# Shaping a minibinder for a Bet v I/Major latex protein

The target was a Bet v I/Major latex protein domain-containing protein from Mesangiospermae.

Target sequence: MALETAAGEEAGRPASLGTEKQGGGQCSSTVVMRIKAPVHLVWSIVRRFDEPHIFQPFVRGCKIHGSVAVGCVREVDFKSSFPAKSNVEKLEILDDKEHIISIRIIGGDLRLKNYSSILTANPEVIDGQPATLVTKSFVVDVPQGNTADETRHFVEFLMQCNLRSLALVSERLLAQRDLNEPPAQ

Starting binder: NKEAMEMVKNLVKESEEWDPDERLQFLEQLLEGAEITKKRASGGLREVWRDIVKFLKGEIKKAKQ

All structures and binding effects here were computed rather than measured, and they could be mistaken.

## The target's loops and the aromatic patch beside them

The first step made the replacement E14N in the binder's first helix, and the predicted bond with the target was much weaker than in the starting design, which stayed the running best. Glu14 had hydrogen-bonded to the target's Ser81, including its backbone. Asn14 still lay against that serine but lost the hydrogen bonding, probably because it was shorter and uncharged. The binder's Met7 also lost the target's Phe82, while its Trp18 and Gln29 gained contacts with the target's Lys79 and Ser165.

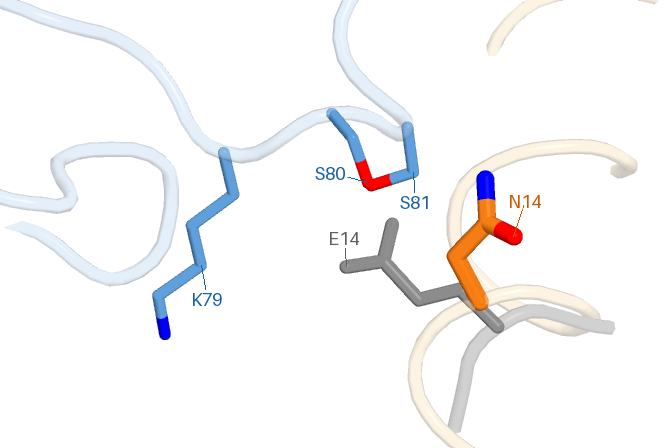
E14N beside the target's Lys79, Ser80 and Ser81, with the old side chain gray, the new one orange and target residues blue. Dashes in these pictures mark polar contacts in a single prediction; only those that persist from model to model count as bonds in the text.

Once L11I and A34P were introduced together, the binder was predicted to hold the target far more loosely. Leu11 had rested against the target's Phe58 and Ser81, and Ala34 had grazed its Phe157. The variant could not be placed reliably. Proline in the middle of a helix was a plausible cause, but the pairing left isoleucine's share unknown.

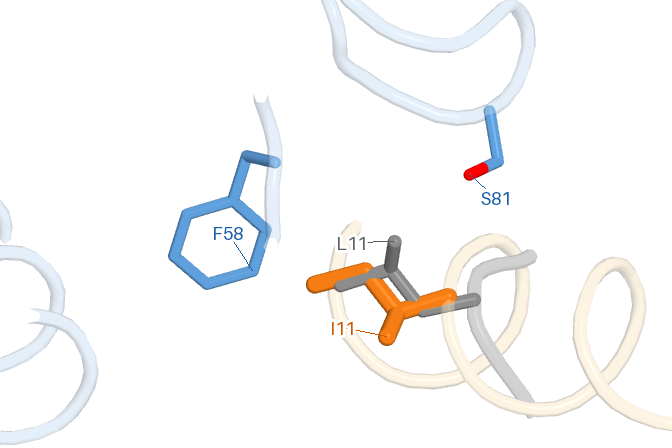
L11I laid onto the earlier pose, with the target's Phe58 and Ser81.

Carrying W49I in its third helix, the design was probably a much weaker binder than the running best. Trp49 had covered the target's His153 and Phe157, and without it no dependable binding position emerged. Isoleucine is hydrophobic too, so the loss suggested that the reach or flat face of the rings mattered.

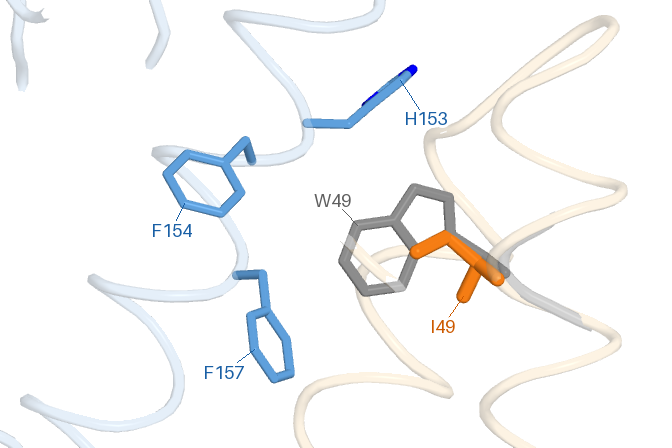
W49I laid onto the earlier pose, with the target's His153, Phe154 and Phe157.

When F26Y was introduced in the second helix, the modelled complex was much weaker. Phe26 had sat against the target's Pro57, whereas Tyr26 only brushed Pro57 and Phe58. The added hydroxyl may have been hard to accommodate against this nonpolar loop surface.

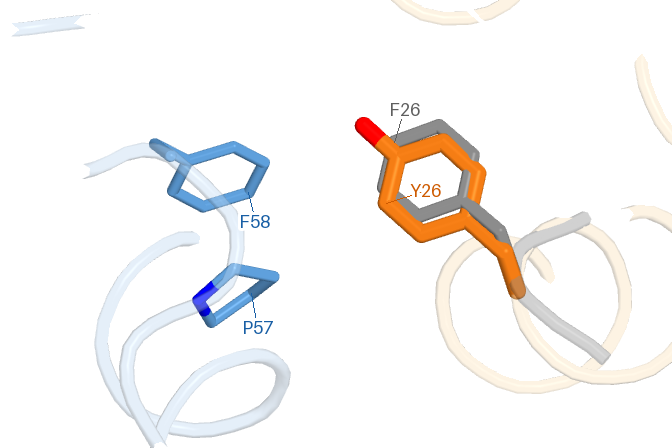
F26Y with the target's Pro57 and Phe58.

The predicted effect of L30F on binding was strongly unfavorable. Leu30 had nestled against the target's Phe58. Phe30 met the target's Phe157 and Cys161 instead, and the whole binder sat differently. The larger ring apparently did not fit the original arrangement.

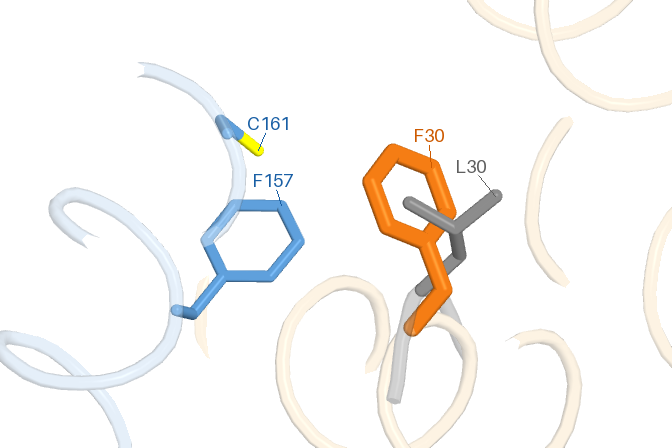
L30F with the target's Phe157 and Cys161, the old binder laid onto the new pose.

## The rim and the target's long helix

Of the running best and the E17S variant, the better predicted binder was the variant, which became the new running best. Neither Glu17 nor Ser17 kept a consistent contact with the target. The binder's Trp18 gained the target's Lys79, and its Gln29 gained Ser165. Those same contacts had appeared with E14N, however, so they did not by themselves explain the improvement.

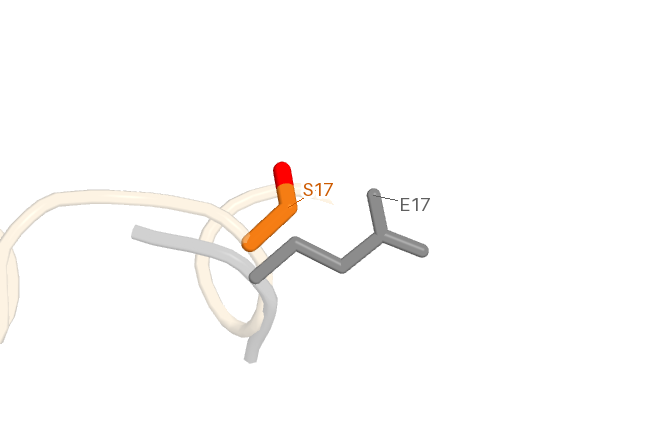
E17S, with no target residue near enough to draw.

The next step combined N10Q and R40Q, and the computed bond with the target was far weaker than in the running best. Asn10 had only skimmed the target's Ser81. Arg40 had formed a salt bridge with the target's Glu156 and a hydrogen bond to its Thr30 backbone. The variant's placement was uncertain. Removing the positive charge seemed the likelier cause, though neither replacement was tested alone.

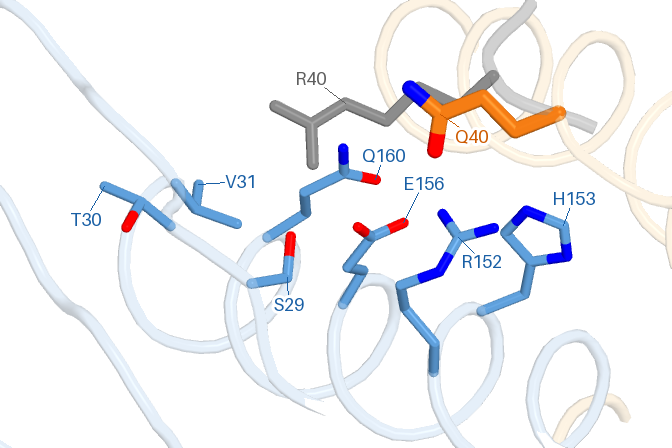
R40Q among target residues including Thr30, His153 and Glu156.

With Q29W and W49F both in place, the binder was expected to bind much more loosely. In the running best, Gln29 had touched the target's Ser165 and Leu168, and Trp49 its Phe157. No trustworthy complex was obtained. Crowding at position 29, lost coverage at position 49, or both could have been responsible.

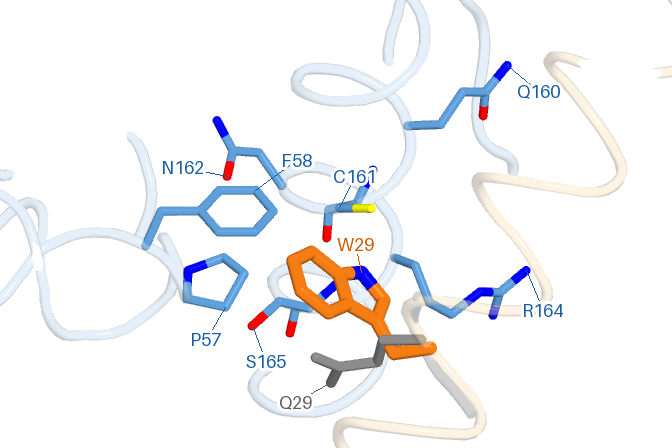
Q29W laid onto the earlier pose, near target residues including Cys161, Arg164 and Ser165.

Carrying E14R and T37K, the design was predicted to be a far weaker binder than the running best, and it found no well-defined position on the target. Arginine could not accept hydrogen bonds from the target's Ser81 as Glu14 had. Lysine put a long, charged chain where Thr37 had met the target's His153. Either change might have been enough.

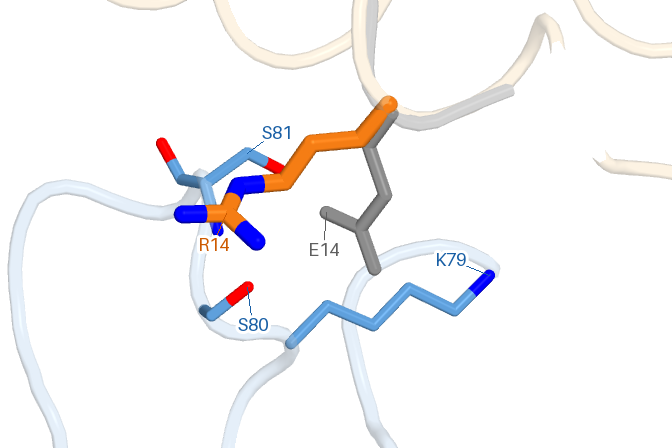
E14R laid onto the earlier pose, with the target's Lys79, Ser80 and Ser81.

When I36V was introduced, the modelled complex was about as tight as before. Both Ile36 and Val36 leaned on the target's Gln160, so isoleucine's extra carbon seemed to add little. The running best kept isoleucine.

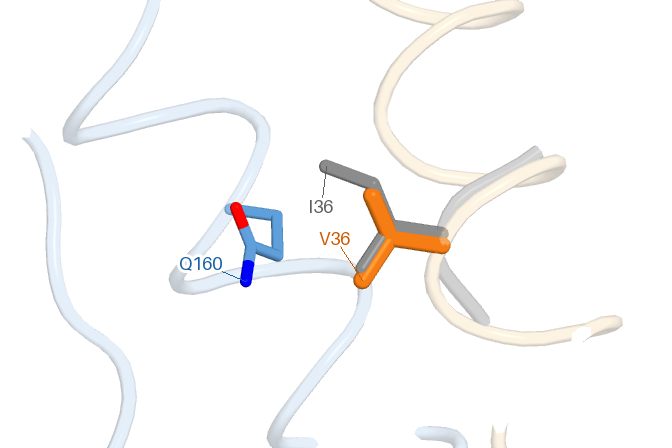
I36V with the target's Gln160.

N1I, at the binder's amino terminus, had a strongly unfavorable predicted effect. Asn1 had lightly touched the target's Asn146 and Glu150, and Ile1 made no lasting contact. A nonpolar side chain may have suited these polar neighbors poorly, but such faint contacts hardly explained so large a loss.

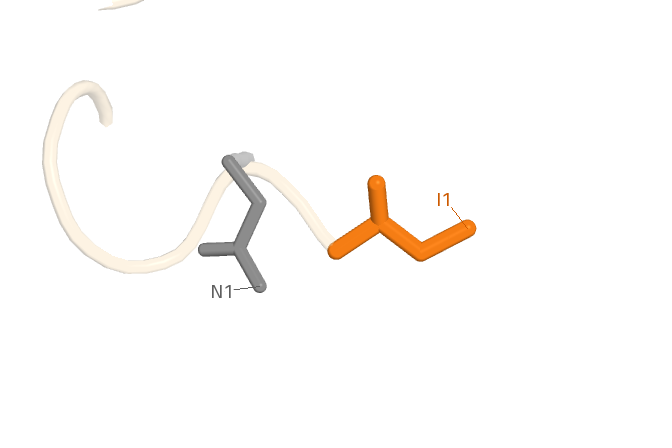
N1I with the old binder laid onto the new pose and no target residue near enough to draw.

Between the running best and the T37I variant, the prediction favored the variant, and it became the running best. Thr37 had touched the target's His153, and Ile37 extended that contact to Glu156 and Phe157. Isoleucine kept threonine's branched shape but offered more nonpolar surface, which probably suited the neighboring rings. The gain came even though the binder's Arg40 lost its hydrogen bond to the target's Thr30 backbone.

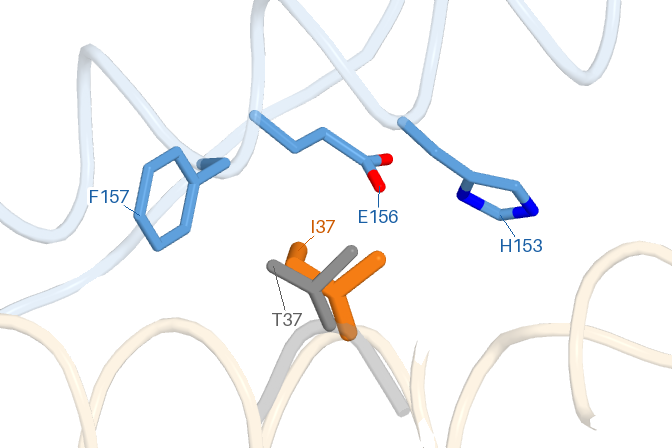
T37I with the target's His153, Glu156 and Phe157.

I36V was then tried alongside Ile37, and the predicted bond was about as strong as in the running best. Valine again preserved the contact with the target's Gln160. Elsewhere, the binder's Trp49 gained the target's His153, while Gln25 and Gln29 lost the target's Leu168 and Arg164, respectively. These shifts brought no net benefit, and Ile36 stayed.

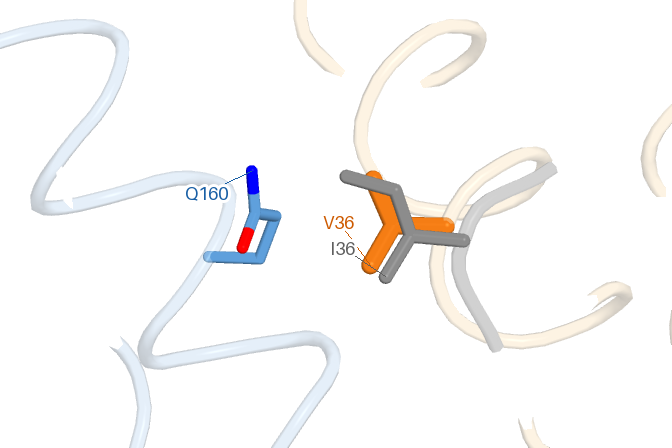
I36V in the Ile37 design, with the target's Gln160.

## The two ends of the target's long helix

Once E32D was made, the binder was predicted to bind much as before. Asp32, though shorter than Glu32, kept both the close contact and the salt bridge with the target's Arg164, suggesting that charge mattered more than length. The binder's Arg40 regained the target's Thr30 backbone and its Trp49 reached His153, without a clear payoff. Glu32 was retained.

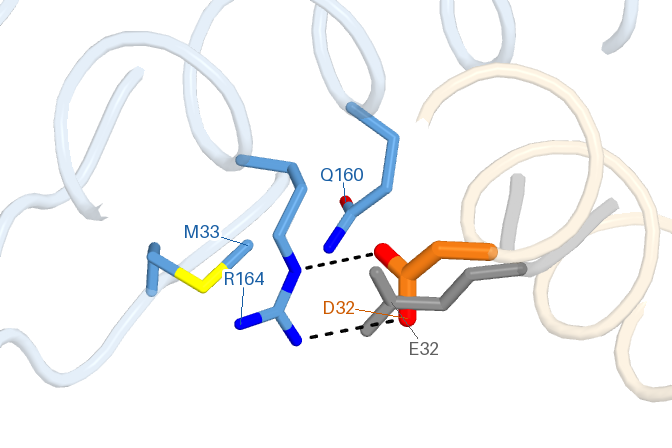
E32D with the target's Met33, Gln160 and Arg164.

Carrying Q25Y, the design was probably a much weaker binder than the running best. Gln25 had lain against the target's Leu168 and hydrogen-bonded to its Arg172. The tyrosine variant could not be positioned with any certainty, perhaps because a rigid ring did not fit where the slim, flexible amide had.

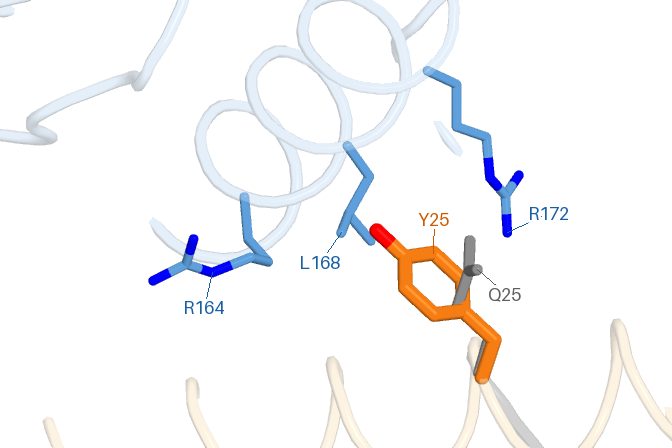
Q25Y laid onto the earlier pose, with the target's Arg164, Leu168 and Arg172.

When L30W was introduced together with the reversal I37T, the modelled complex was far weaker and the binder sat in a different position. Residue 30 left the target's Phe58 to meet Phe157 and hydrogen-bond to Gln160. Residue 37 left the target's His153, Glu156 and Phe157 for Pro83. The shift echoed L30F and pointed to excess bulk at position 30, though giving up Ile37 probably cost something too.

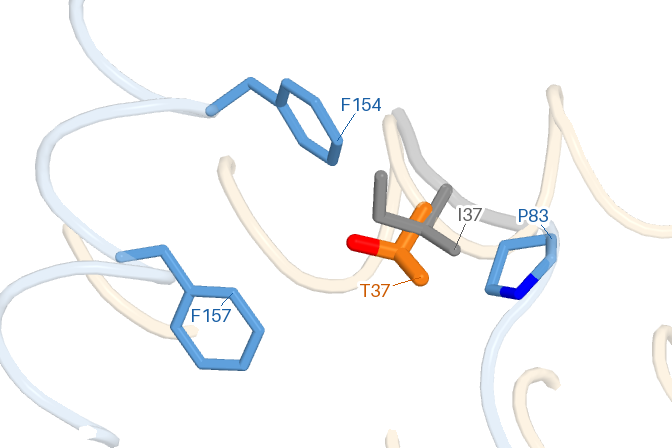
I37T with the target's Pro83, Phe154 and Phe157, the old binder laid onto the new pose.

N1S and Q29N together had a favorable predicted effect, and both were carried into the running best. In the preceding design, Asn1 had hydrogen-bonded to the target's Glu150, which Ser1 only grazed. Gln29 had touched the target's Arg164 and Ser165. The shorter Asn29 lay against Cys161 and Arg164 and hydrogen-bonded to the Cys161 backbone. That bond was an appealing explanation, but this step could not separate the two replacements.

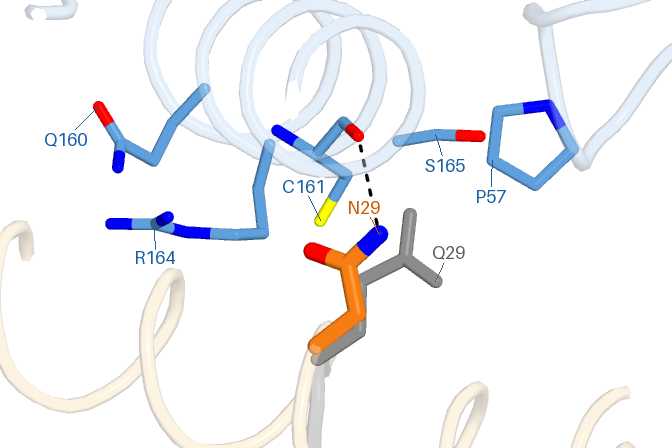
Q29N among target residues including Cys161, Arg164 and Ser165.

Of the running best and the A41L variant, the running best was the better predicted binder by a wide margin. Both Ala41 and Leu41, in the loop after the binder's second helix, touched the target's His153, but the binder's Leu45 lost the target's Glu150. The larger side chain may have nudged the third helix away without gaining a partner of its own.

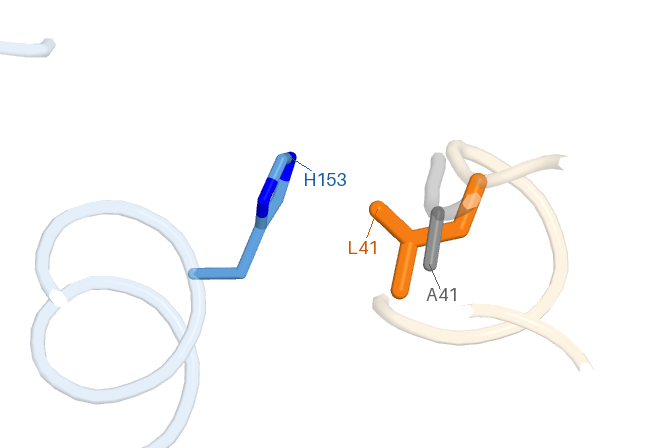
A41L with the target's His153.

## What this target wants from a binder

The best design overall carried N1S, E17S, Q29N and T37I. It was predicted to bind far better than the starting design, with a confidently modelled interface.

Final binder: SKEAMEMVKNLVKESESWDPDERLQFLENLLEGAEIIKKRASGGLREVWRDIVKFLKGEIKKAKQ

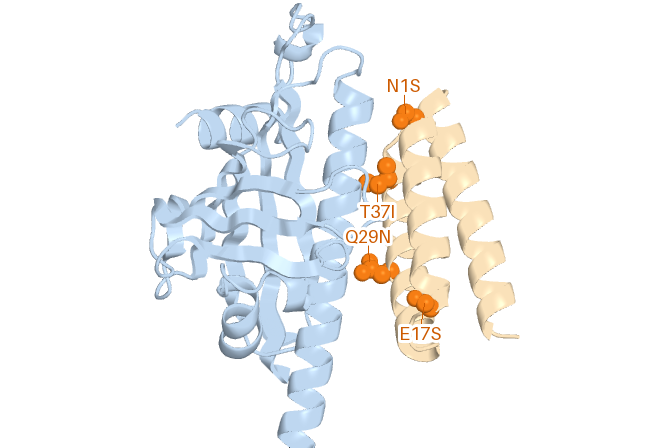
The whole final complex, with the target pale blue, the binder pale orange and side chains that differ from the start as orange spheres.

The predictions favored a closely fitted nonpolar center. The binder's Met7, Val8, Ile37 and Trp49 gathered around the target's Phe157, with Met7 also reaching Phe82, Pro83, Phe154 and Leu158. Positions 7 and 8 were never varied, but isoleucine did better than threonine at 37, and tryptophan far better than isoleucine at 49. The binder's Leu11, Phe26 and Leu30 covered the target's Pro57 and Phe58.

Around that center, the predictions favored well-placed polar groups on the binder: Glu14 for the target's Ser81, either acidic residue at 32 for Arg164, and probably Arg40 for Glu156 and Asn29 for the Cys161 backbone. Position 36 accepted isoleucine or valine. Serine was preferred to glutamate at 17, for reasons that remained unclear.

The models argued against added bulk at binder positions 25, 30 and 41, a hydroxyl on the ring at 26, isoleucine at the amino terminus and the loss of Glu14's hydrogen bonding. Proline at 34, tryptophan at 29 and lysine at 37 were also suspect, though each was seen only alongside another replacement.